# Notes on a three-helix minibinder for a 3D domain-containing protein

## The starting pose

The target was a 3D domain-containing protein from Verrucomicrobiae, possibly shown here as only one domain of it. Everything below, poses and binding outcomes alike, was computed from modelled structures, and nothing was measured.

Target sequence: MACRPLLTALLAAASSACFCSCSSTTSLADAKVHKTGSGRSQIDNAKYYKVRTTAYSHVEADSLKYGRASAEGGNLQYGMFRSAASDWSVFPLGTVFKIEGLPYTYRIDDYGSALVGTKTIDLYKPDMAGISEWGARNVRIKVIKWGSYGDSLAILGDRVSYPHVRTMVESIRRNLRG

Starting binder: VPTFSEENDRRIARLYTIADRLHAARNDPGKRALAQAEIDELNAEDFRDFLQAAEQVFASYGLELPPVENRSQ

Here is the predicted structure of the unmutated complex.
């Protein structure tokens, strides 16, 4: 089973219009964003989201059989460039973001069954102490590169025997139809 | 001083884009040559700590950074 155990659910309110515009706006923002419709502030607000975050580790009992492998197939990272997990229908595989006030860059390269149906991002930590220190908290993130539904489906397509994977695939396909 | 920098964020996003393409097609020599050219272009910019960032980004995919030209003084 290519699933990371995870804790808490919940929603992130995306406060941007459907196609957010930043300094590199020549590309169309093709990813669906959650919106509240009230962001008349500076351009930067189109890319900023309040997100619930939790933490996880490969050393948790449910994860030991995977070692440091991510759902994408690489190794989970914890340096200045760090791994994170999500429901890929919400934050697709390959989404890169920064957390306000922290110097790290995060990339979605993982998922977990407990995250499916939520807008929670799960931050990789290499040990249980890091999980306890982080806890659960809402943060403001800046998405610097949206991930890909195509890349997400290419990986998930071989795993649809798992119910949570089917749920993500169905949600991604629904999002793509509009 | 840790700050958001639009310029640095664009360069990091570009690194991830190159790595995504190379990872998806790493059995394709033509796509490797393209990735090499894109890395060389990015290296030619004044990108602080470029080699460290590029190595870490590529490592997150299990990739080695392609050879980088001319950092001699």
């Amino acid at each position: 089973m290519a699933c990371r155990p995870l804790l808490t659910a919940l929603l992130a309110a995306a406060s941007s219009a459907c196609f957010c515009s930043c300094s590199s706006t020549t590309s169309l923002a093709d990813a669906k964003v959650h919106k509240t419709g009230s962001g008349r502030s500076q351009i930067d607000n189109a890319k900023y989201y309040k997100v619930r975050t939790t933490a996880y580790s490969h050393v948790e009992a449910d994860s030991l059989k995977y070692g440091r492998a991510s759902a994408e197939g690489g190794n989970l990272q914890y340096g200045m460039f760090r791994s994170a997990a999500s429901d890929w229908s919400v934050f697709p595989l390959g989404t890169v973001f920064k957390i306000e006030g922290l110097p790290y860059t995060y990339r979605i390269d993982d998922y977990g069954s407990a995250l499916v149906g939520t807008k929670t991002i799960d931050l990789y930590k290499p040990d249980m102490a890091g999980i306890s220190e982080w806890g659960a908290r809402n943060v403001r993130i800046k998405v610097i590169k949206w991930g890909s539904y195509g890349d997400s489906l290419a990986i998930l397509g071989d795993r649809v025997s798992y119910p949570h994977v089917r749920t993500m695939v169905e949600s991604i396909r629904r999002n793509l139809r509009g | 001083v840790p700050t958001f920098s639009e310029e640095n964020d664009r360069r990091i996003a570009r690194l991830y884009t190159i790595a995504d393409r190379l990872h998806a097609a790493r059995n394709d020599p033509g796509k490797r040559a393209l990735a090499q050219a894109e890395i060389d272009e990015l290296n030619a910019e004044d990108f602080r700590d470029f080699l460290q960032a590029a190595e870490q980004v590529f490592a997150s995919y299990g990739l080695e950074l392609p050879p980088v030209e001319n950092r001699s003084q």

The starting binder laid two of its helices against the target. On helix 1, Glu6 and Asp9 formed salt bridges with the target's Lys142, Ile12 rested on Phe81 and Ile144, and Tyr16 lay across Phe81, Val96, Arg107 and Lys145. Asp20 paired with Arg107 and Lys145 but also sat near two target acids, Glu72 and Asp151. On helix 3, Gln56 and Val57 touched Phe81, Ser60 met Gln77, and Tyr61 hydrogen-bonded to Arg107. Ahead of helix 1, the loop residue Phe4 covered Lys98.

## Helix 3 beside Arg107

The first variant carried three mutations: alanine in place of Ile12, histidine in place of Tyr61, and arginine in place of Ser72. Ile12 had touched Phe81 and Ile144, Tyr61 had bonded to Arg107, and Ser72 had no steady partner. Scored against the target, the variant showed a large predicted loss in affinity, and the parent sequence stayed as it was. The model settled on no reliable pose, so there were no new contacts to read. Lost hydrophobic bulk at position 12 may have contributed, but the three mutations were not separated.

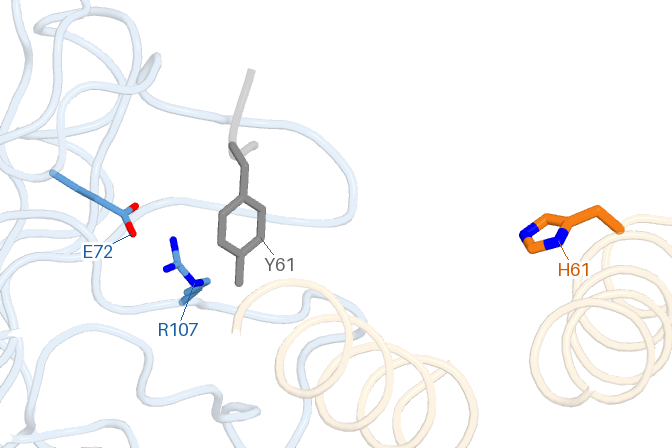
Close-up of histidine (orange) in place of Tyr61 (gray), laid onto the earlier design's pose, with target residues Glu72 and Arg107 in blue. The close-ups each come from a single predicted structure, whose polar contacts are dashed; some don't hold up in repeat predictions, and the text doesn't count them.

Next came glutamine in place of Ser60, a residue that had touched the target's Gln77. Here's my read: probably a gain in affinity, of plain size, and the mutation was carried forward. The binder shifted in its pose, and Gln60 made only light contact with Phe81 and Arg107. Those contacts do not explain the gain.

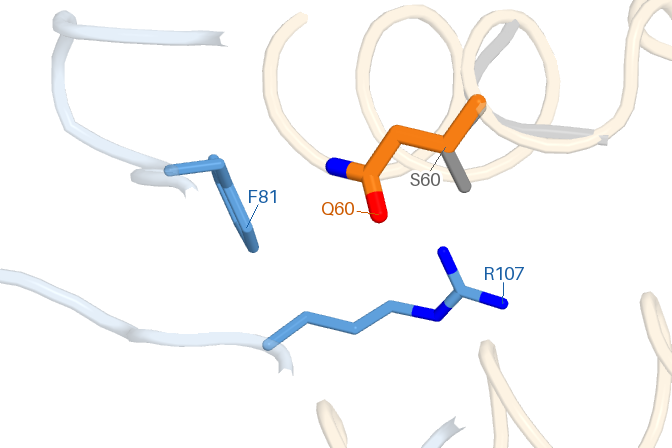
Close-up of glutamine in place of Ser60, with the old binder laid onto the new pose and target residues Phe81 and Arg107 drawn.

The third variant combined aspartate in place of Glu6, serine in place of Gln60 and histidine in place of Tyr61. In the parent sequence, all three residues touched the target only lightly: Glu6 at Lys142, Gln60 at Phe81 and Arg107, Tyr61 at Arg107. Scored, the variant drew a predicted verdict of strongly beneficial, and all three mutations were carried forward. The pose shifted again. Asp6 now formed a salt bridge with Lys142, Ser60 hydrogen-bonded to Arg107, and His61 lay against Asp151. Asp9 also reached Lys142, while Asp49 and Gln52 took over the contact with Phe81 from Ala53, Gln56 and Val57. Histidine may suit an acidic neighbour like Asp151, but the credit cannot be divided among the three.

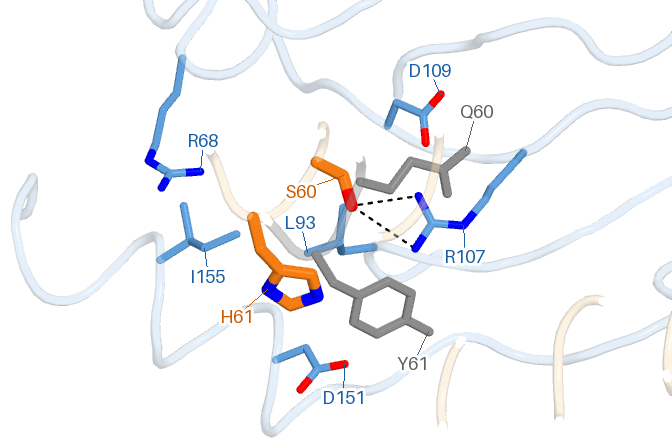
Close-up of serine in place of Gln60 and histidine in place of Tyr61, with the old binder laid onto the new pose and target residues including Arg107, Asp109 and Asp151.

Leucine in place of Val57 was then paired with arginine in place of Ser60. Val57 had brushed Arg107, and Ser60 had hydrogen-bonded to it. A binder edited this way was predicted to bind the target much less strongly, so the parent sequence was kept. No dependable pose emerged. Arg60 would have brought a second positive charge close to Arg107, a plausible source of repulsion, though Leu57 may have mattered too.

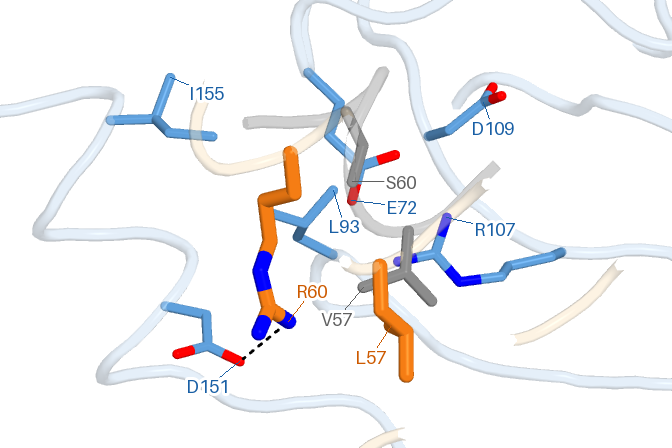
Close-up of arginine in place of Ser60 and leucine in place of Val57, with target residues including Glu72, Arg107 and Asp151.

## Helix 1, the lysines and Gln56

This variant had glutamate in place of Tyr16, histidine in place of Asp20 and tyrosine in place of Gln56. Tyr16 had covered Phe81, Val96, Arg107 and Lys145. Asp20 had paired with Lys145, and Gln56 had touched Gln77 and Arg107 and hydrogen-bonded to Asp109. Logged outcome: binder likely far looser than the parent sequence, which was retained. The model offered no trustworthy pose. Losing the negative charge opposite Lys145 probably hurt, but any of the three could have done the damage.

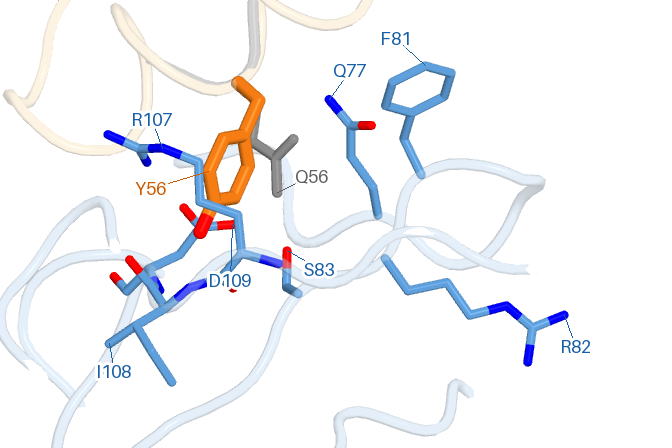
Close-up of tyrosine in place of Gln56, laid onto the earlier design's pose, with target residues including Gln77, Arg107 and Asp109.

Isoleucine in place of Pro2 went in with methionine in place of Ser60. Pro2 had no steady contact, while Ser60 held its hydrogen bond to Arg107. Together they rendered the binder much less sticky toward the target, by prediction, and neither was kept. New contacts did form: Ile2 lay against Gly101, Leu102 and Pro103, with a backbone-to-backbone hydrogen bond to Gly101, and Met60 touched Glu72, Leu93 and Asp151, its backbone bonding to Glu72. Phe4 gained Arg140. In exchange, Gln56 lost Asp109 and Ala59 lost Gly74. Nonpolar methionine was probably a poor stand-in for serine's hydroxyl near Arg107, though Ile2 may share the blame.

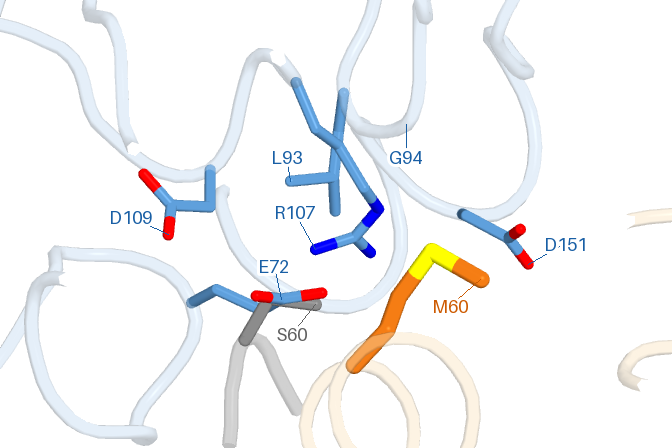
Close-up of methionine in place of Ser60, with target residues including Glu72, Leu93, Arg107 and Asp151.

The next variant put tyrosine in place of Ile12, which had rested on Ile144, and asparagine in place of Glu55, which had touched nothing steadily. Scored against the target, it showed a large predicted loss in affinity, leaving the parent sequence unchanged. Again there was no pose worth reading. Tyrosine is bulkier and more polar than isoleucine, which may not suit a spot facing Ile144, but Asn55 was not ruled out.

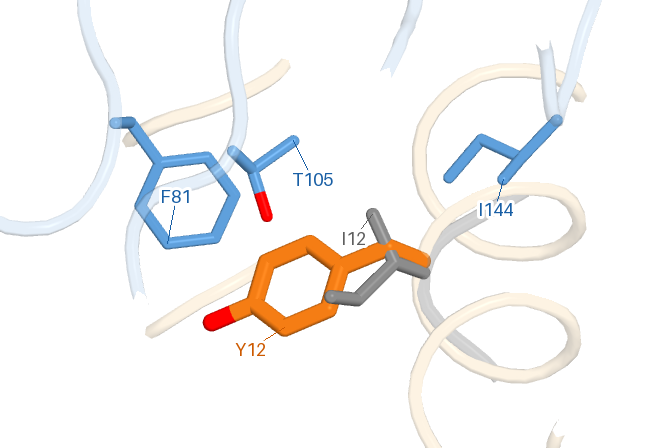
Close-up of tyrosine in place of Ile12, laid onto the earlier design's pose, with target residues Phe81, Thr105 and Ile144.

Serine in place of Asp9, tyrosine in place of Asp49 and tryptophan in place of Gln56 were tried together. Asp9 had a salt bridge with Lys142 and touched Ile144, Asp49 lay on Phe81, and Gln56 bonded to Asp109. My read: probably a large loss in affinity, and none of the three was adopted. The variant had no well-defined pose. Uncharged serine cannot replace the salt bridge to Lys142, a likely part of the cost, though the variant does not isolate it.

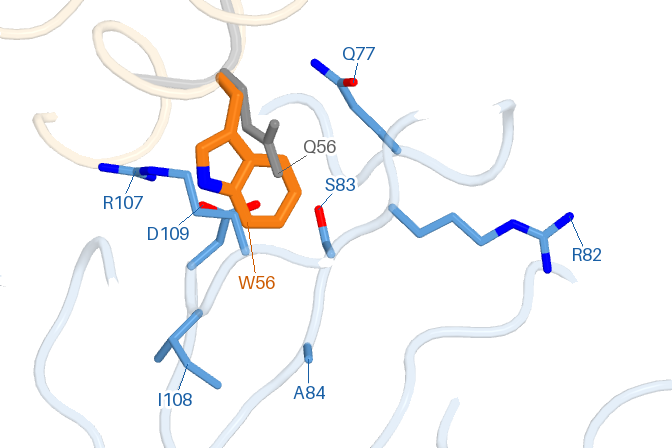
Close-up of tryptophan in place of Gln56, laid onto the earlier design's pose, with target residues including Gln77, Arg107 and Asp109.

Glycine in place of Asp20 accompanied valine in place of Gln52. Asp20 had paired with Lys145, and Gln52 had rested on Phe81. The predicted verdict was strongly detrimental, and the parent sequence stood. The pose moved, Gly20 touched nothing steadily, and Val52 still met Phe81. Phe4 gained Arg140, but Gln56 lost both Gln77 and Asp109. Glycine has no charge to offer Lys145, which may account for some of the loss.

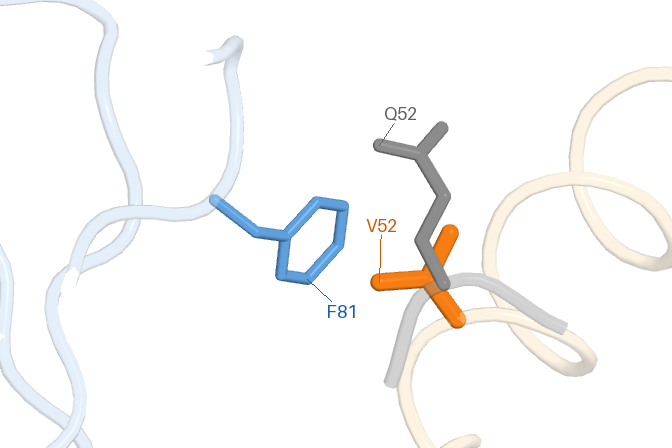
Close-up of valine in place of Gln52, with target residue Phe81.

## Phe81 and Asp151

Tyrosine in place of Gln52 was combined with tyrosine in place of His61. Gln52 had lain on Phe81, and His61 on Asp151. With both mutations, the binder was predicted to bind much less strongly, so neither went forward. Tyr52 kept Phe81, but Tyr61 turned up against Arg107 instead of Asp151, and Gln56 lost Gln77 and Asp109. Giving up the histidine beside an acid may have been costly, though Tyr52 was not excluded.

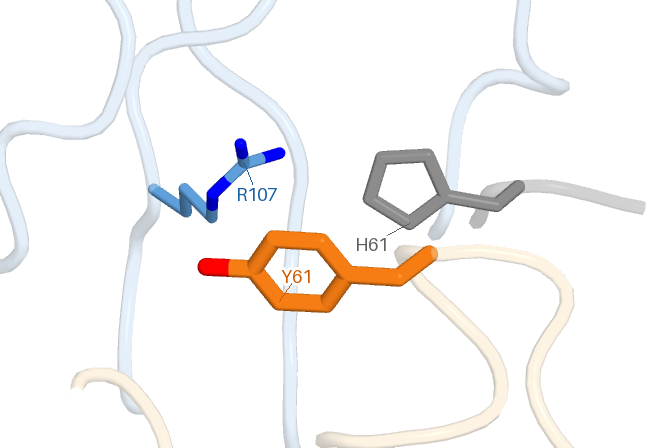
Close-up of tyrosine in place of His61, with the old binder laid onto the new pose and target residue Arg107 drawn.

Phenylalanine in place of Glu55 and leucine in place of Ala59 came next. Glu55 had no steady contact, and Ala59 sat against Gly74. Logged outcome: binder likely far looser than the parent sequence, which was kept. The model found no reliable arrangement. Leucine's extra size may have crowded the place where alanine met Gly74, but Phe55 could equally be responsible.

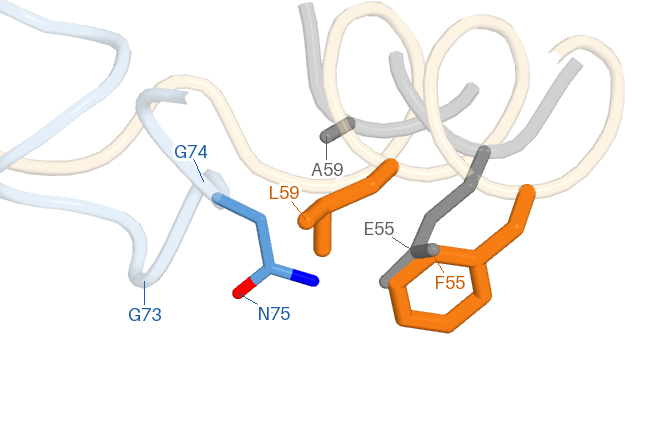
Close-up of leucine in place of Ala59 and phenylalanine in place of Glu55, laid onto the earlier design's pose, with target residues Gly73, Gly74 and Asn75.

Alanine in place of Ile12 was then tested alone, removing a side chain that had rested on Ile144. It rendered the binder much less sticky toward the target, by prediction, and was not kept. The pose shifted, and Ala12 only grazed Thr105 and Ile144. Gln56 lost Asp109, and Ala59 lost Gly74. The likely reason was the missing hydrophobic bulk.

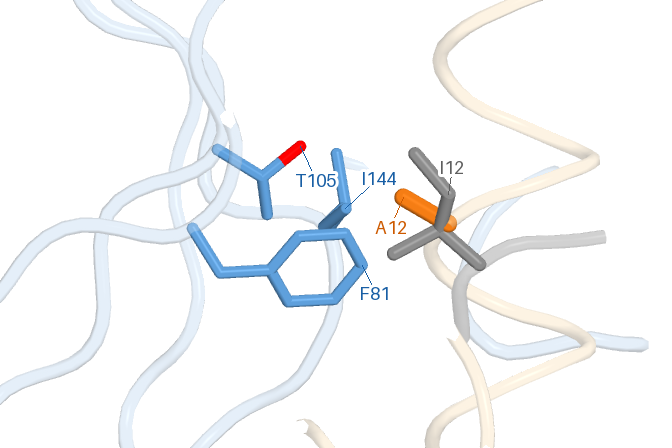
Close-up of alanine in place of Ile12, with target residues Phe81, Thr105 and Ile144.

Phenylalanine in place of His61, also alone, replaced the residue lying against Asp151. Scored against the target, this variant showed a large predicted loss in affinity, and His61 was retained. The pose shifted and Phe61 met Arg107 instead. Gln56 and Val57 gained Phe81, while Asp49 and Gln52 lost it, and Gln56 lost Gln77. Phenylalanine is aromatic like histidine but lacks its polar nitrogens, so it probably suits an acidic neighbour less well.

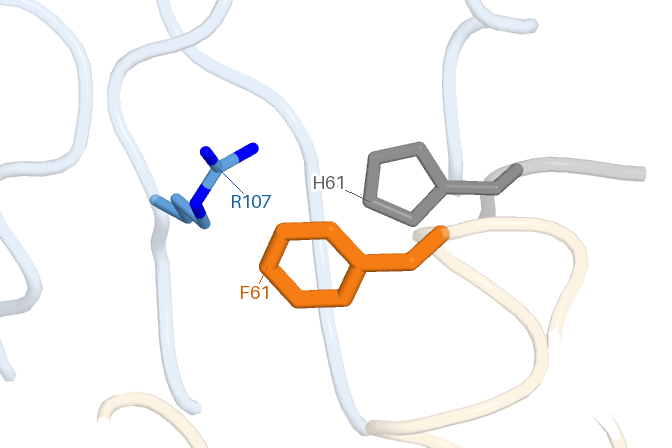
Close-up of phenylalanine in place of His61, with the old binder laid onto the new pose and target residue Arg107 drawn.

## The N-terminal stretch and the face over Phe81

Lysine in place of Pro2 was joined by valine in place of Glu55, two positions without steady contacts. My read: probably a large loss in affinity, and the parent sequence remained. Neither new residue found a steady partner. Gln56 lost its hydrogen bond and contact with Asp109, but nothing at the mutated positions explains why.

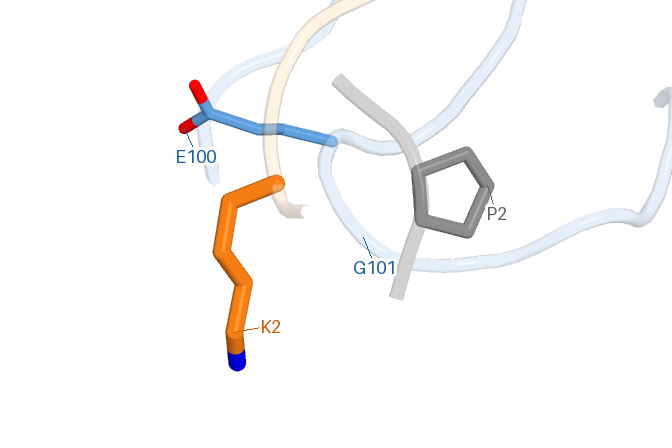
Close-up of lysine in place of Pro2, with the old binder laid onto the new pose and target residues Glu100 and Gly101 drawn.

Asparagine in place of Gln52 was a single mutation at a residue resting on Phe81. The predicted verdict was strongly detrimental, and Gln52 stayed. Asn52 still touched Phe81, yet Gln56 again lost Asp109. Asparagine's shorter side chain may fit less well, though the contacts alone do not account for so large a drop.

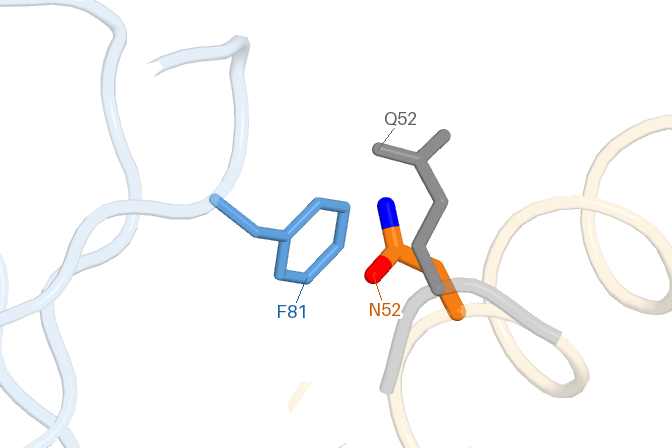
Close-up of asparagine in place of Gln52, with target residue Phe81.

Finally, aspartate in place of Asn8 was paired with glutamate in place of Asp49. Asn8 had barely reached Lys98, and Asp49 lay on Phe81. With both mutations, the binder was predicted to bind more strongly, a plain gain, and both were carried forward. Asp8 formed a salt bridge with Lys98, as did Asp9, and Glu49 kept Phe81. Ala53 gained Phe81, and Val57 gained Arg107. The new negative charge facing Lys98 is the likeliest reason, but Glu49 was not tested apart from it.

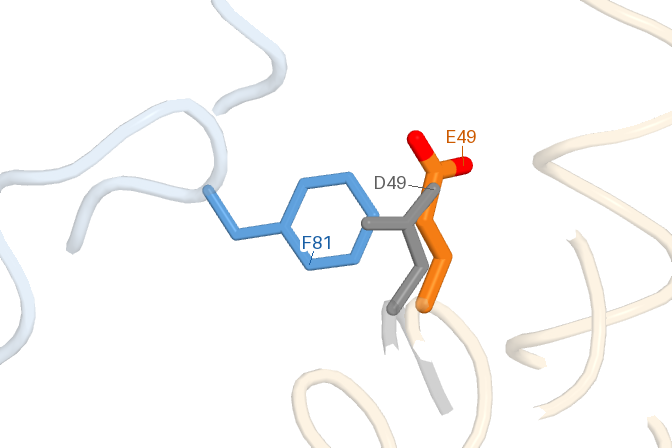
Close-up of glutamate in place of Asp49, with target residue Phe81.

## What this target wants from a binder

That last variant was the best overall, predicted to bind far more strongly than the starting design. It differs from the start by Asp6, Asp8, Glu49 and His61.

Final binder: VPTFSDEDDRRIARLYTIADRLHAARNDPGKRALAQAEIDELNAEDFREFLQAAEQVFASHGLELPPVENRSQ

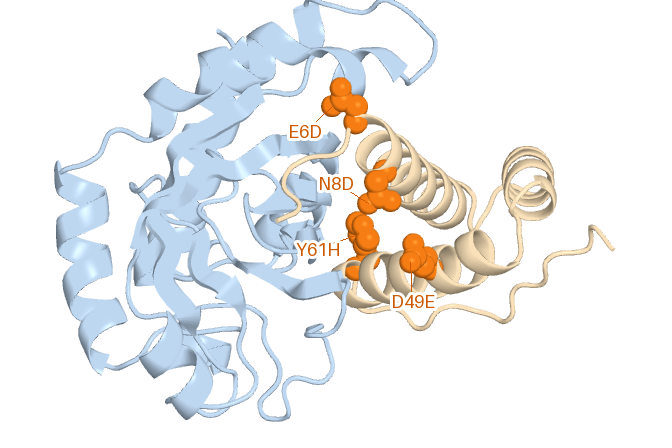
The whole final complex, with the target in pale blue, the binder in pale orange, and the side chains that differ from the start as orange spheres.

The predictions favor an acidic helix 1 facing the target's lysines: Asp6 and Asp9 toward Lys142, Asp8 and Asp9 toward Lys98, Asp20 toward Lys145. Removing the charge at position 9 or 20 accompanied large losses, always alongside other mutations. Between these acids, position 12 needs isoleucine's bulk against Ile144. Alanine alone was costly there, and tyrosine fared badly in company. Tyr16 covers Val96, Arg107 and Lys145, and its only replacement, glutamate, was part of a failed combination.

On helix 3, Gln52 is worth keeping over Phe81. Asparagine alone was predicted to be much worse, and valine and tyrosine failed in combinations, although all three still touched Phe81. Contact alone is therefore not enough. Gln56 should stay free to bond with Asp109, a link missing from several weakened variants.

Position 61 favors histidine beside Asp151. Phenylalanine alone was much worse, and tyrosine fell in a pair. At position 60, small, polar serine suits the final pose next to Arg107. Glutamine helped only in an earlier pose, while arginine and methionine each failed alongside another mutation.

Best avoided are added positive charge near Arg107 and extra bulk at Ala59, though neither was tested alone. Positions 2 and 55 deserve caution too: they showed no steady contacts in the parent sequence, yet every variant that changed them was predicted to be much weaker, for reasons the contacts leave open.